The target is a DUF465 domain-containing protein. Its binding site is mostly helical and draws on stretches near both ends of the chain, mixing hydrophobic side chains with polar and charged ones.

Target sequence: MNDYINRYQRQYKNALKTYEKLEKVKAEIDFKLKSNPVCSHLHKDLRTVNLDIKITLNEIEHIESHIHQHES

The binder is a nanobody with this starting sequence: EVQLVESGGGVVQPGGSLRLSCAASGFTFRINNMYWYRQAAGIERELIASIYVLGRTIYVDSVKGRFTISRDNSENTMYLQMNSLRAEDTGLYYCAKAKEDGPLFPPRDPEDYYWGQGTLVTVSS

The predicted pose of the binder on its target:
């Protein structure tokens, strides 16, 4: 069995699920900001979730480009 | 319930263009890799294009440079722009989603996908 492919498959699946969860959290923060647009706590939470999303998307992109390099 | 609805098929002369759409619902579109298949009469369905979550695309050689797969996550819609159409492109075009979440590679078994009903493309002189 190709262990590095299985590891990348598991990482990819986990990263996609993390991305889905983070987008749901972001949507909740965005909804709360409509009622409290100047809440500094909500803006800090939004920045944190946006950074976590960016990190997760970078991991997804890395896996996609590494595994499927030269296949576009 | 997962639903995939293709549209945009029609009759076109060789050298012509068509744009297919696949409207998706019942799942989180933006975290799913998506696929176009086609099926000519008497032949098994053929994977022709894949699009990954971040927009990386993979094509079979017979359509490279002529077909472009794309996605719009805000509209839950995938597209296939088909240019320089040839008679051999005639067939029923399906959009597809793997039943398993997050496969790196397209499943080989048709039973491992959700399918649309297809949209017919006819390229004739």
């Amino acid at each position: 069995m190709n262990d590095y492919i299985n590891r990348y498959q598991r990482q990819y699946k986990n990263a996609l699920k993390t991305y889905e969860k983070l987008e749901k959290v972001k949507a909740e923060i965005d909804f709360k900001l409509k009622s409290n647009p100047v809440c500094s706590h909500l803006h800090k939470d939004l920045r944190t979730v946006n950074l976590d999303i960016k990190i997760t998307l970078n991991e997804i992109e890395h896996i996609e480009s590494h595994i499927h390099q030269h296949e576009s | 319930e997962v639903q995939l609805v293709e549209s945009g098929g029609g009759v076109v002369q060789p050298g012509g263009s068509l744009r297919l759409s696949c409207a998706a619902s019942g799942f989180t579109f933006r975290i799913n890799n998506m696929y176009w298949y086609r099926q000519a009469a008497g032949i098994e369905r053929e994977l022709i294009a894949s699009i990954y979550v971040l927009g990386r695309t993979i094509y079979v050689d017979s359509v490279k440079g002529r077909f472009t797969i794309s996605r719009d996550n805000s509209e839950n819609t995938m597209y296939l722009q088909m240019n320089s159409l040839r008679a051999e492109d005639t067939g029923l075009y399906y959009c597809a989603k793997a039943k398993e979440d997050g496969p790196l590679f397209p499943p080989r078994d048709p039973e491992d996908y959700y399918w649309g009903q297809g949209t017919l493309v006819t390229v004739s002189s």

Every structure and binding outcome described here is computed rather than measured. Residues are numbered sequentially along each chain, not by an antibody scheme. Each trial swaps binder residues in the working design, the best variant so far, and is judged against it.

Trial 1. In CDR3, G102 hydrogen-bonds through its backbone to target Q9. What does G102→H do?

Result: Predicted affinity decreases sharply, and the variant cannot be placed reliably on the target. There may be too little room for a side chain here. Glycine stays.

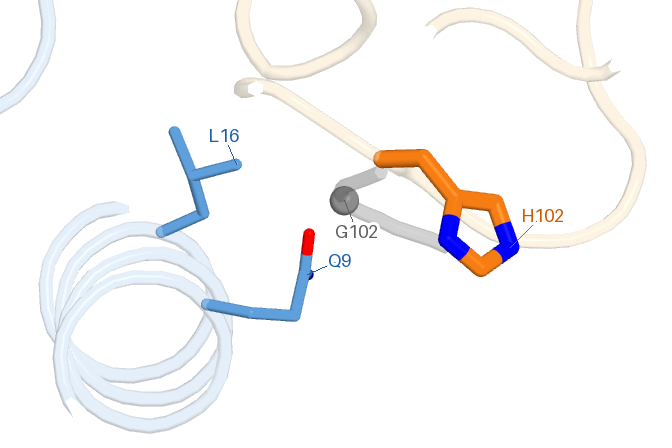
G102→H laid onto the earlier pose, with the old residue gray, the new one orange and target Q9 and L16 blue. The close-ups each come from a single predicted structure, whose polar contacts are dashed; the discussion ignores those that don't recur across predictions.

Trial 2. In CDR3, D101 grazes target K13, while F105 rests against target I67 and H68. How does D101→S/F105→R fare?

Result: Predicted binding is improved, and both swaps enter the working design. S101 makes only glancing contacts, whereas R105 meets target I5 and forms a salt bridge with E71. Binder L54 and R56 also gain hydrogen bonds to target E64. The charge pairing may help, but neither swap is tested alone.

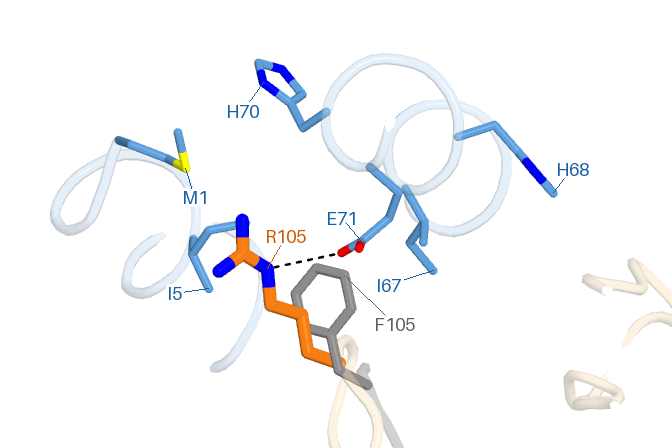
F105→R with target M1, I5, I67, H68, H70 and E71.

Trial 3. V53 in CDR2 lies against target L16, and its backbone hydrogen-bonds to target E64. What follows from V53→Y?

Result: The variant is predicted to bind far more weakly and is dropped. No dependable pose emerges, perhaps because the ring is too large for the space valine fills.

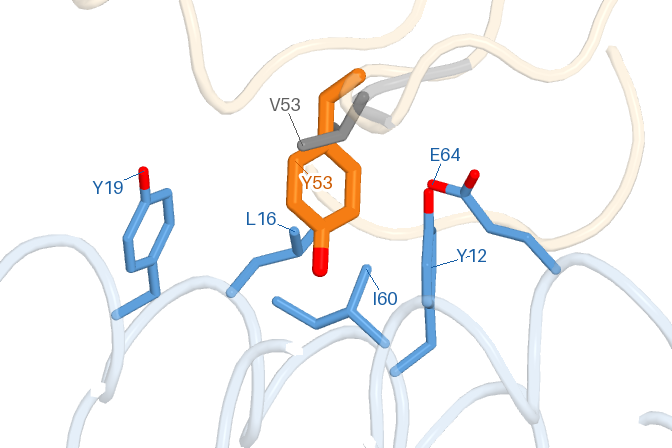
V53→Y laid onto the earlier pose, with target Y12, L16, Y19, I60 and E64.

Trial 4. Y52 in CDR2 touches target E64 and I67, and V53 still meets target L16 and E64. What about Y52→K/V53→L?

Result: The pair is computed to be unfavorable and is not kept. K52 retains only target E64, while L53 reaches target Y12, L16 and I60. CDR2 hydrogen bonds to target E64 disappear, which may outweigh a new salt bridge from binder R56 to target E61. The two swaps' effects cannot be separated.

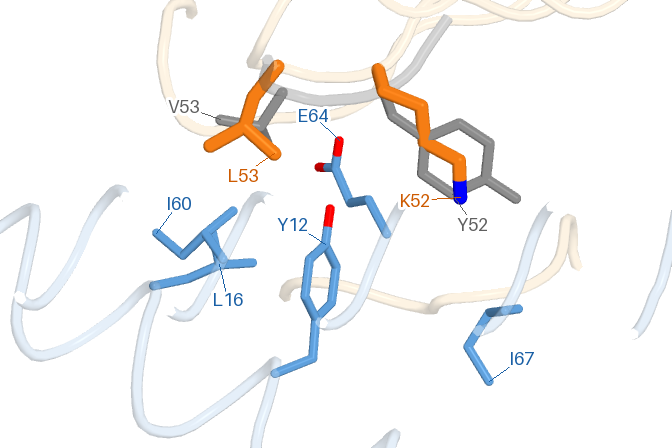
Y52→K/V53→L with target Y12, L16, I60, E64 and I67.

Trial 5. L104 in CDR3 nestles among target Y8, Q9, Y12, I63 and I67, its backbone bonded to Q9. How does L104→T compare?

Result: Predicted affinity decreases, so leucine remains. Threonine adds a hydrogen bond to target Q9 but loses Y8 and I63, suggesting that a polar contact cannot replace the hydrophobic filling.

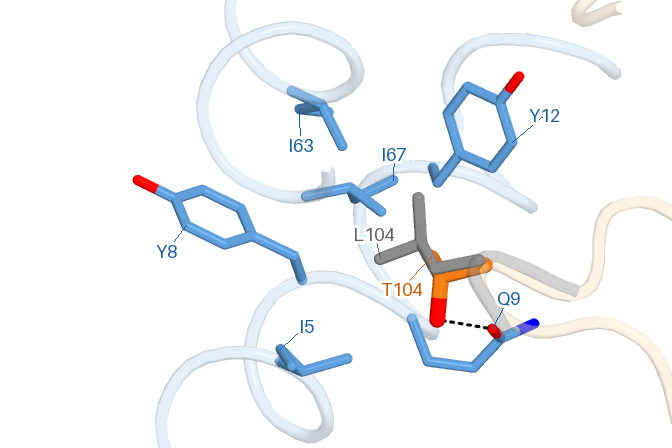
L104→T with target I5, Y8, Q9, Y12, I63 and I67.

Trial 6. I58 in CDR2 only brushes target I67 and H68. What is the effect of I58→N?

Result: Predicted binding is reduced, and the swap is set aside. N58 hydrogen-bonds to target E71, but binder L54 loses its backbone bond to target E64, possibly a poor exchange.

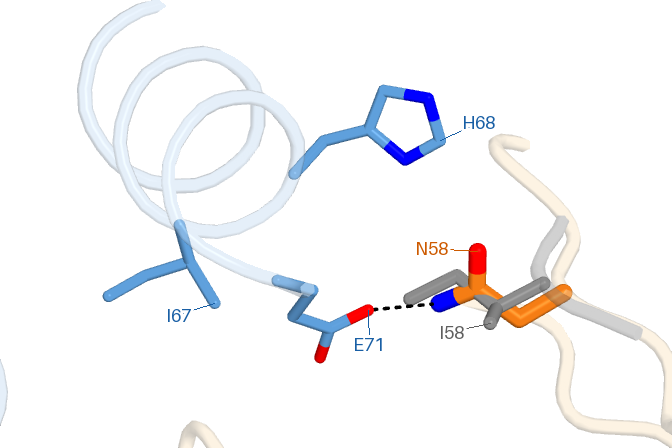
I58→N with target I67, H68 and E71.

Trial 7. E100 in CDR3 lies against target K13 in a salt bridge. What happens with E100→T?

Result: This variant is predicted to bind more weakly, and glutamate stays. The short, neutral threonine holds no lasting target contact, so the missing charge pair is the likely cost.

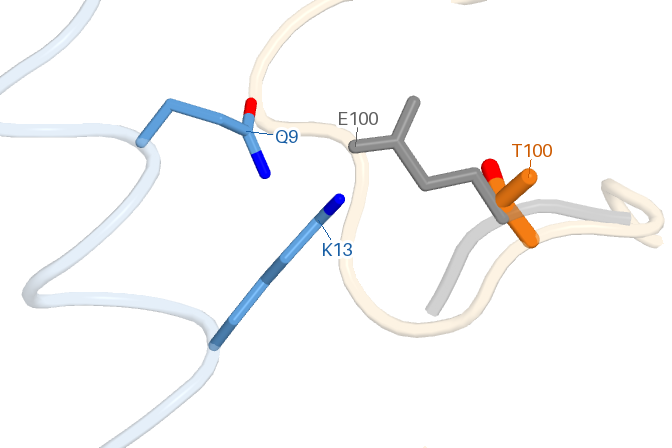
E100→T with target Q9 and K13.

Trial 8. What if the same partner of target K13 becomes hydrophobic, through E100→L?

Result: Predicted affinity decreases, and E100 is again retained. Leucine finds no stable contact. Binder R30 gains target Y19, while binder R105 loses target I5. Together, the two replacements suggest that the negative charge matters.

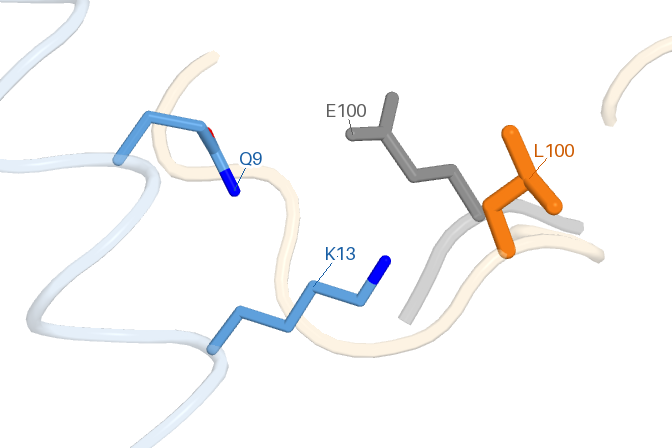
E100→L with target Q9 and K13.

Trial 9. P103 in CDR3 makes faint contact with target Q9. How does P103→L fare?

Result: The swap is computed to be favorable and joins the working design. L103 merely skims target Q9 and K13, and binder R56 loses a hydrogen bond to target E64. These contacts do not explain the gain.

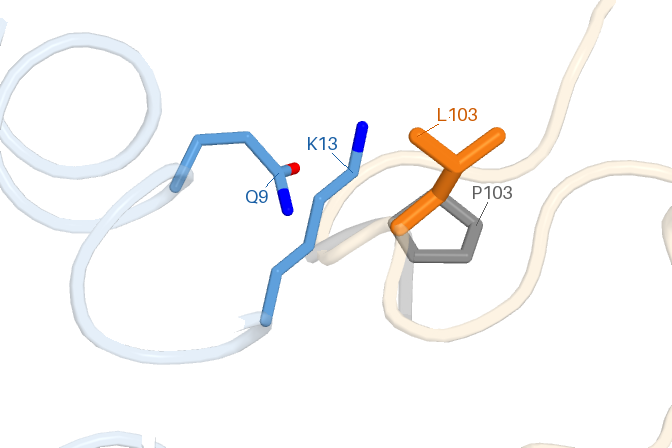
P103→L with target Q9 and K13.

Trial 10. Binder Y52 leans on target E64 and I67. What does Y52→G do?

Result: Predicted binding is greatly reduced, so tyrosine stays. Glycine makes no persistent contact, and binder V53 and L54 lose their backbone bonds to target E64, although CDR1 gains contacts. The ring probably helps hold CDR2 in position.

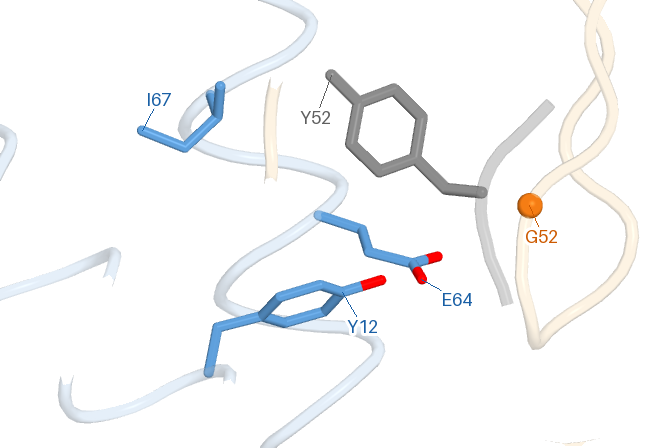
Y52→G with target Y12, E64 and I67.

Trial 11. Binder L104 now touches target I5 as well as Y8, Q9, Y12, I63 and I67. What follows from L104→M?

Result: Predicted binding is essentially unchanged, and the working design keeps leucine. Methionine preserves these contacts except I5, while binder L47, S50 and I58 pick up target H70. A flexible hydrophobic chain of similar size seems to serve equally well.

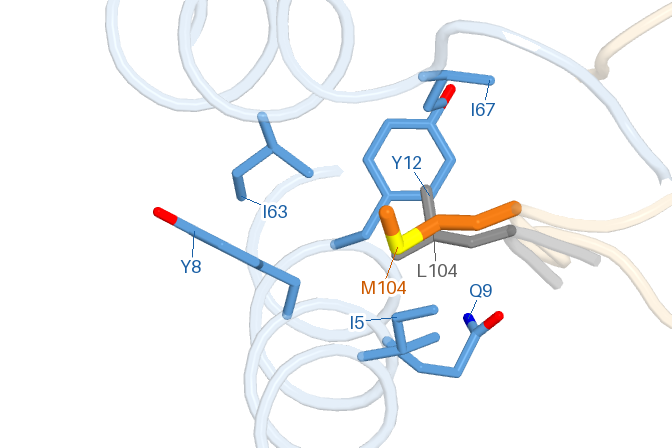
L104→M with target I5, Y8, Q9, Y12, I63 and I67.

Trial 12. Binder G102 still bonds to target Q9 through its backbone. How does G102→N compare?

Result: The swap is computed to be strongly unfavorable and is discarded. Asparagine keeps the bond and presses on target K13 and L16, but binder T28, R30 and E100 lose packing against target E20, E23 and K13, respectively. As with histidine, added bulk may disturb how the binder sits.

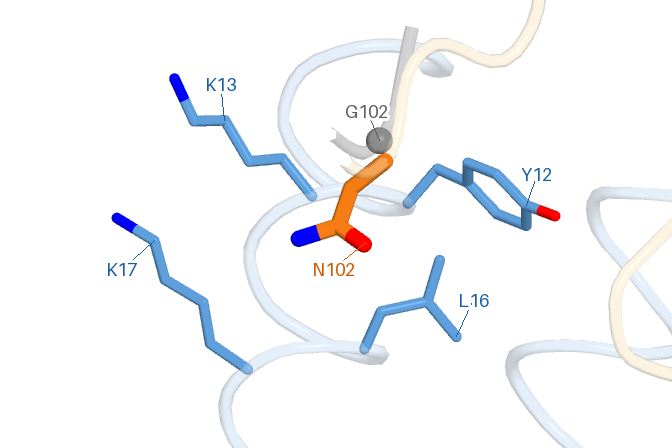
G102→N with target Y12, K13, L16 and K17.

Trial 13. What happens when L104→F puts a ring where leucine meets target I5, Y8, Q9, Y12, I63 and I67?

Result: Predicted affinity decreases steeply, and leucine is kept. Phenylalanine gains target H66 but loses Y12. The rigid ring probably fits this space less well than leucine or methionine.

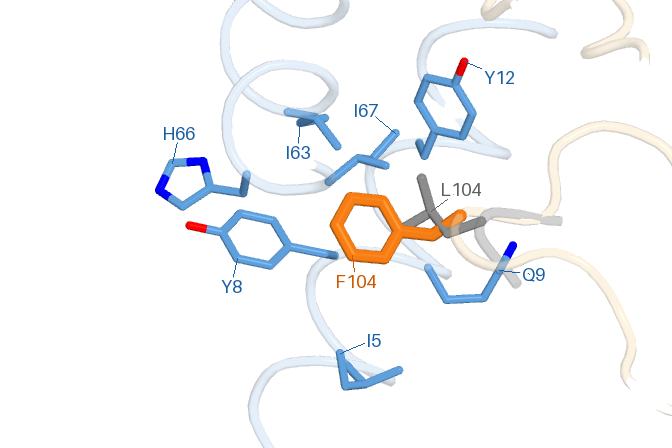
L104→F with target I5, Y8, Q9, Y12, I63, H66 and I67.

Trial 14. L54 in CDR2 contacts target L57, I60 and E61, with a backbone bond to E64. What is the effect of L54→D?

Result: Predicted binding is much reduced, with no trustworthy pose, and the swap is dropped. Aspartate plausibly sacrifices hydrophobic contact while bringing negative charge near the target's glutamates.

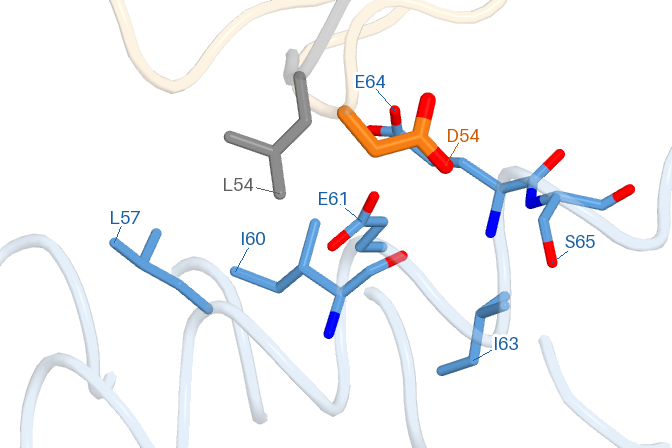
L54→D laid onto the earlier pose, with target L57, I60, E61, I63, E64 and S65.

Trial 15. Binder L54 has those same partners, and S101 in CDR3 lightly touches target K13. What about L54→N/S101→W?

Result: The variant is predicted to bind more weakly, so neither swap is carried forward. N54 hydrogen-bonds to the backbone of target L57 but loses I60, while W101 spreads over target K13, L16 and K17. Losing leucine's hydrophobic surface may be the cost, though either swap could be responsible.

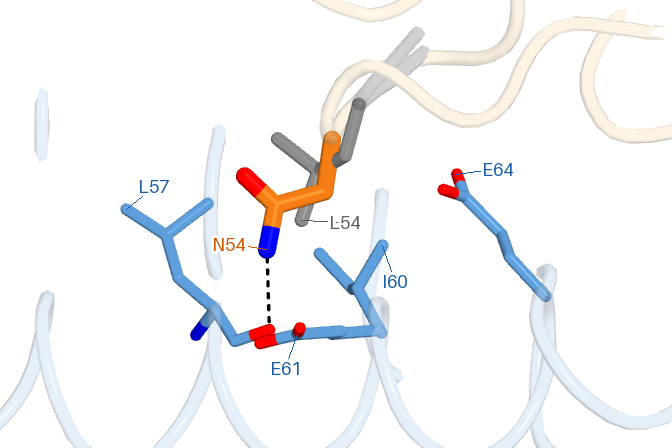
L54→N with target L57, I60, E61 and E64.

Trial 16. N33 in CDR1 hydrogen-bonds to target Y12. How does N33→F fare?

Result: Predicted affinity increases, and the swap is adopted. F33 packs against target Y12, suggesting that this tyrosine suits an aromatic neighbor. CDR2 contacts also shift: Y52 trades target I67 for H68, L54 trades target L57 for E64, and R56 gains a salt bridge with target E61.

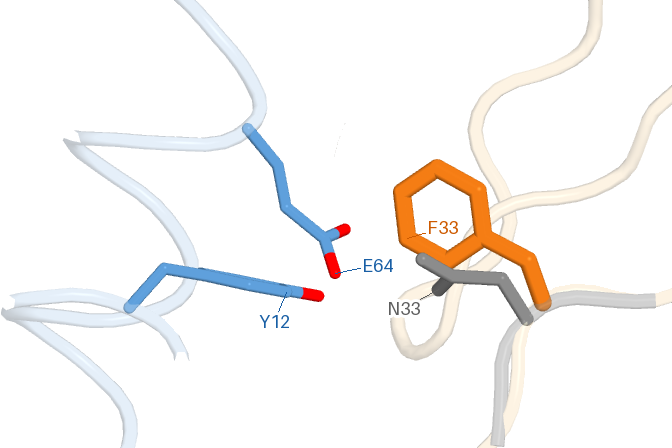
N33→F with target Y12 and E64.

The best design overall carries N33→F/D101→S/P103→L/F105→R. It is predicted to bind far more tightly than the start, and its interface is modelled with confidence.

Final sequence: EVQLVESGGGVVQPGGSLRLSCAASGFTFRINFMYWYRQAAGIERELIASIYVLGRTIYVDSVKGRFTISRDNSENTMYLQMNSLRAEDTGLYYCAKAKESGLLRPPRDPEDYYWGQGTLVTVSS

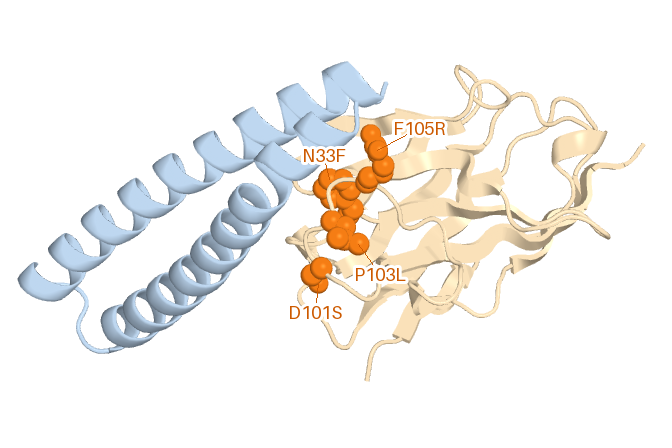
The final complex, with the target pale blue, the binder pale orange and side chains that differ from the start as orange spheres.

What does this target want from a binder? In CDR3, the predictions favor an acidic residue at 100 facing target K13, glycine at 102, and leucine or methionine at 104 among target Y8, Y12, I63 and I67. They also favor leucine at 103, for unclear reasons, and S101 together with R105, which pairs with target E71.

In CDR2, they favor an aromatic residue at 52, compact valine at 53 and hydrophobic side chains at 54 and 58, with backbone bonds to target E64 intact. In CDR1, they favor phenylalanine at 33 against target Y12. Binder T28, R30, I31 and R56 also contact the target but are not varied.

The predictions argue against adding a side chain at 102, placing rings at 53 or 104, removing the ring at 52, neutralizing 100 or making 54 acidic. Polar swaps at 58 and 104 reduce predicted binding even though each adds a hydrogen bond, so a new contact must be weighed against those lost.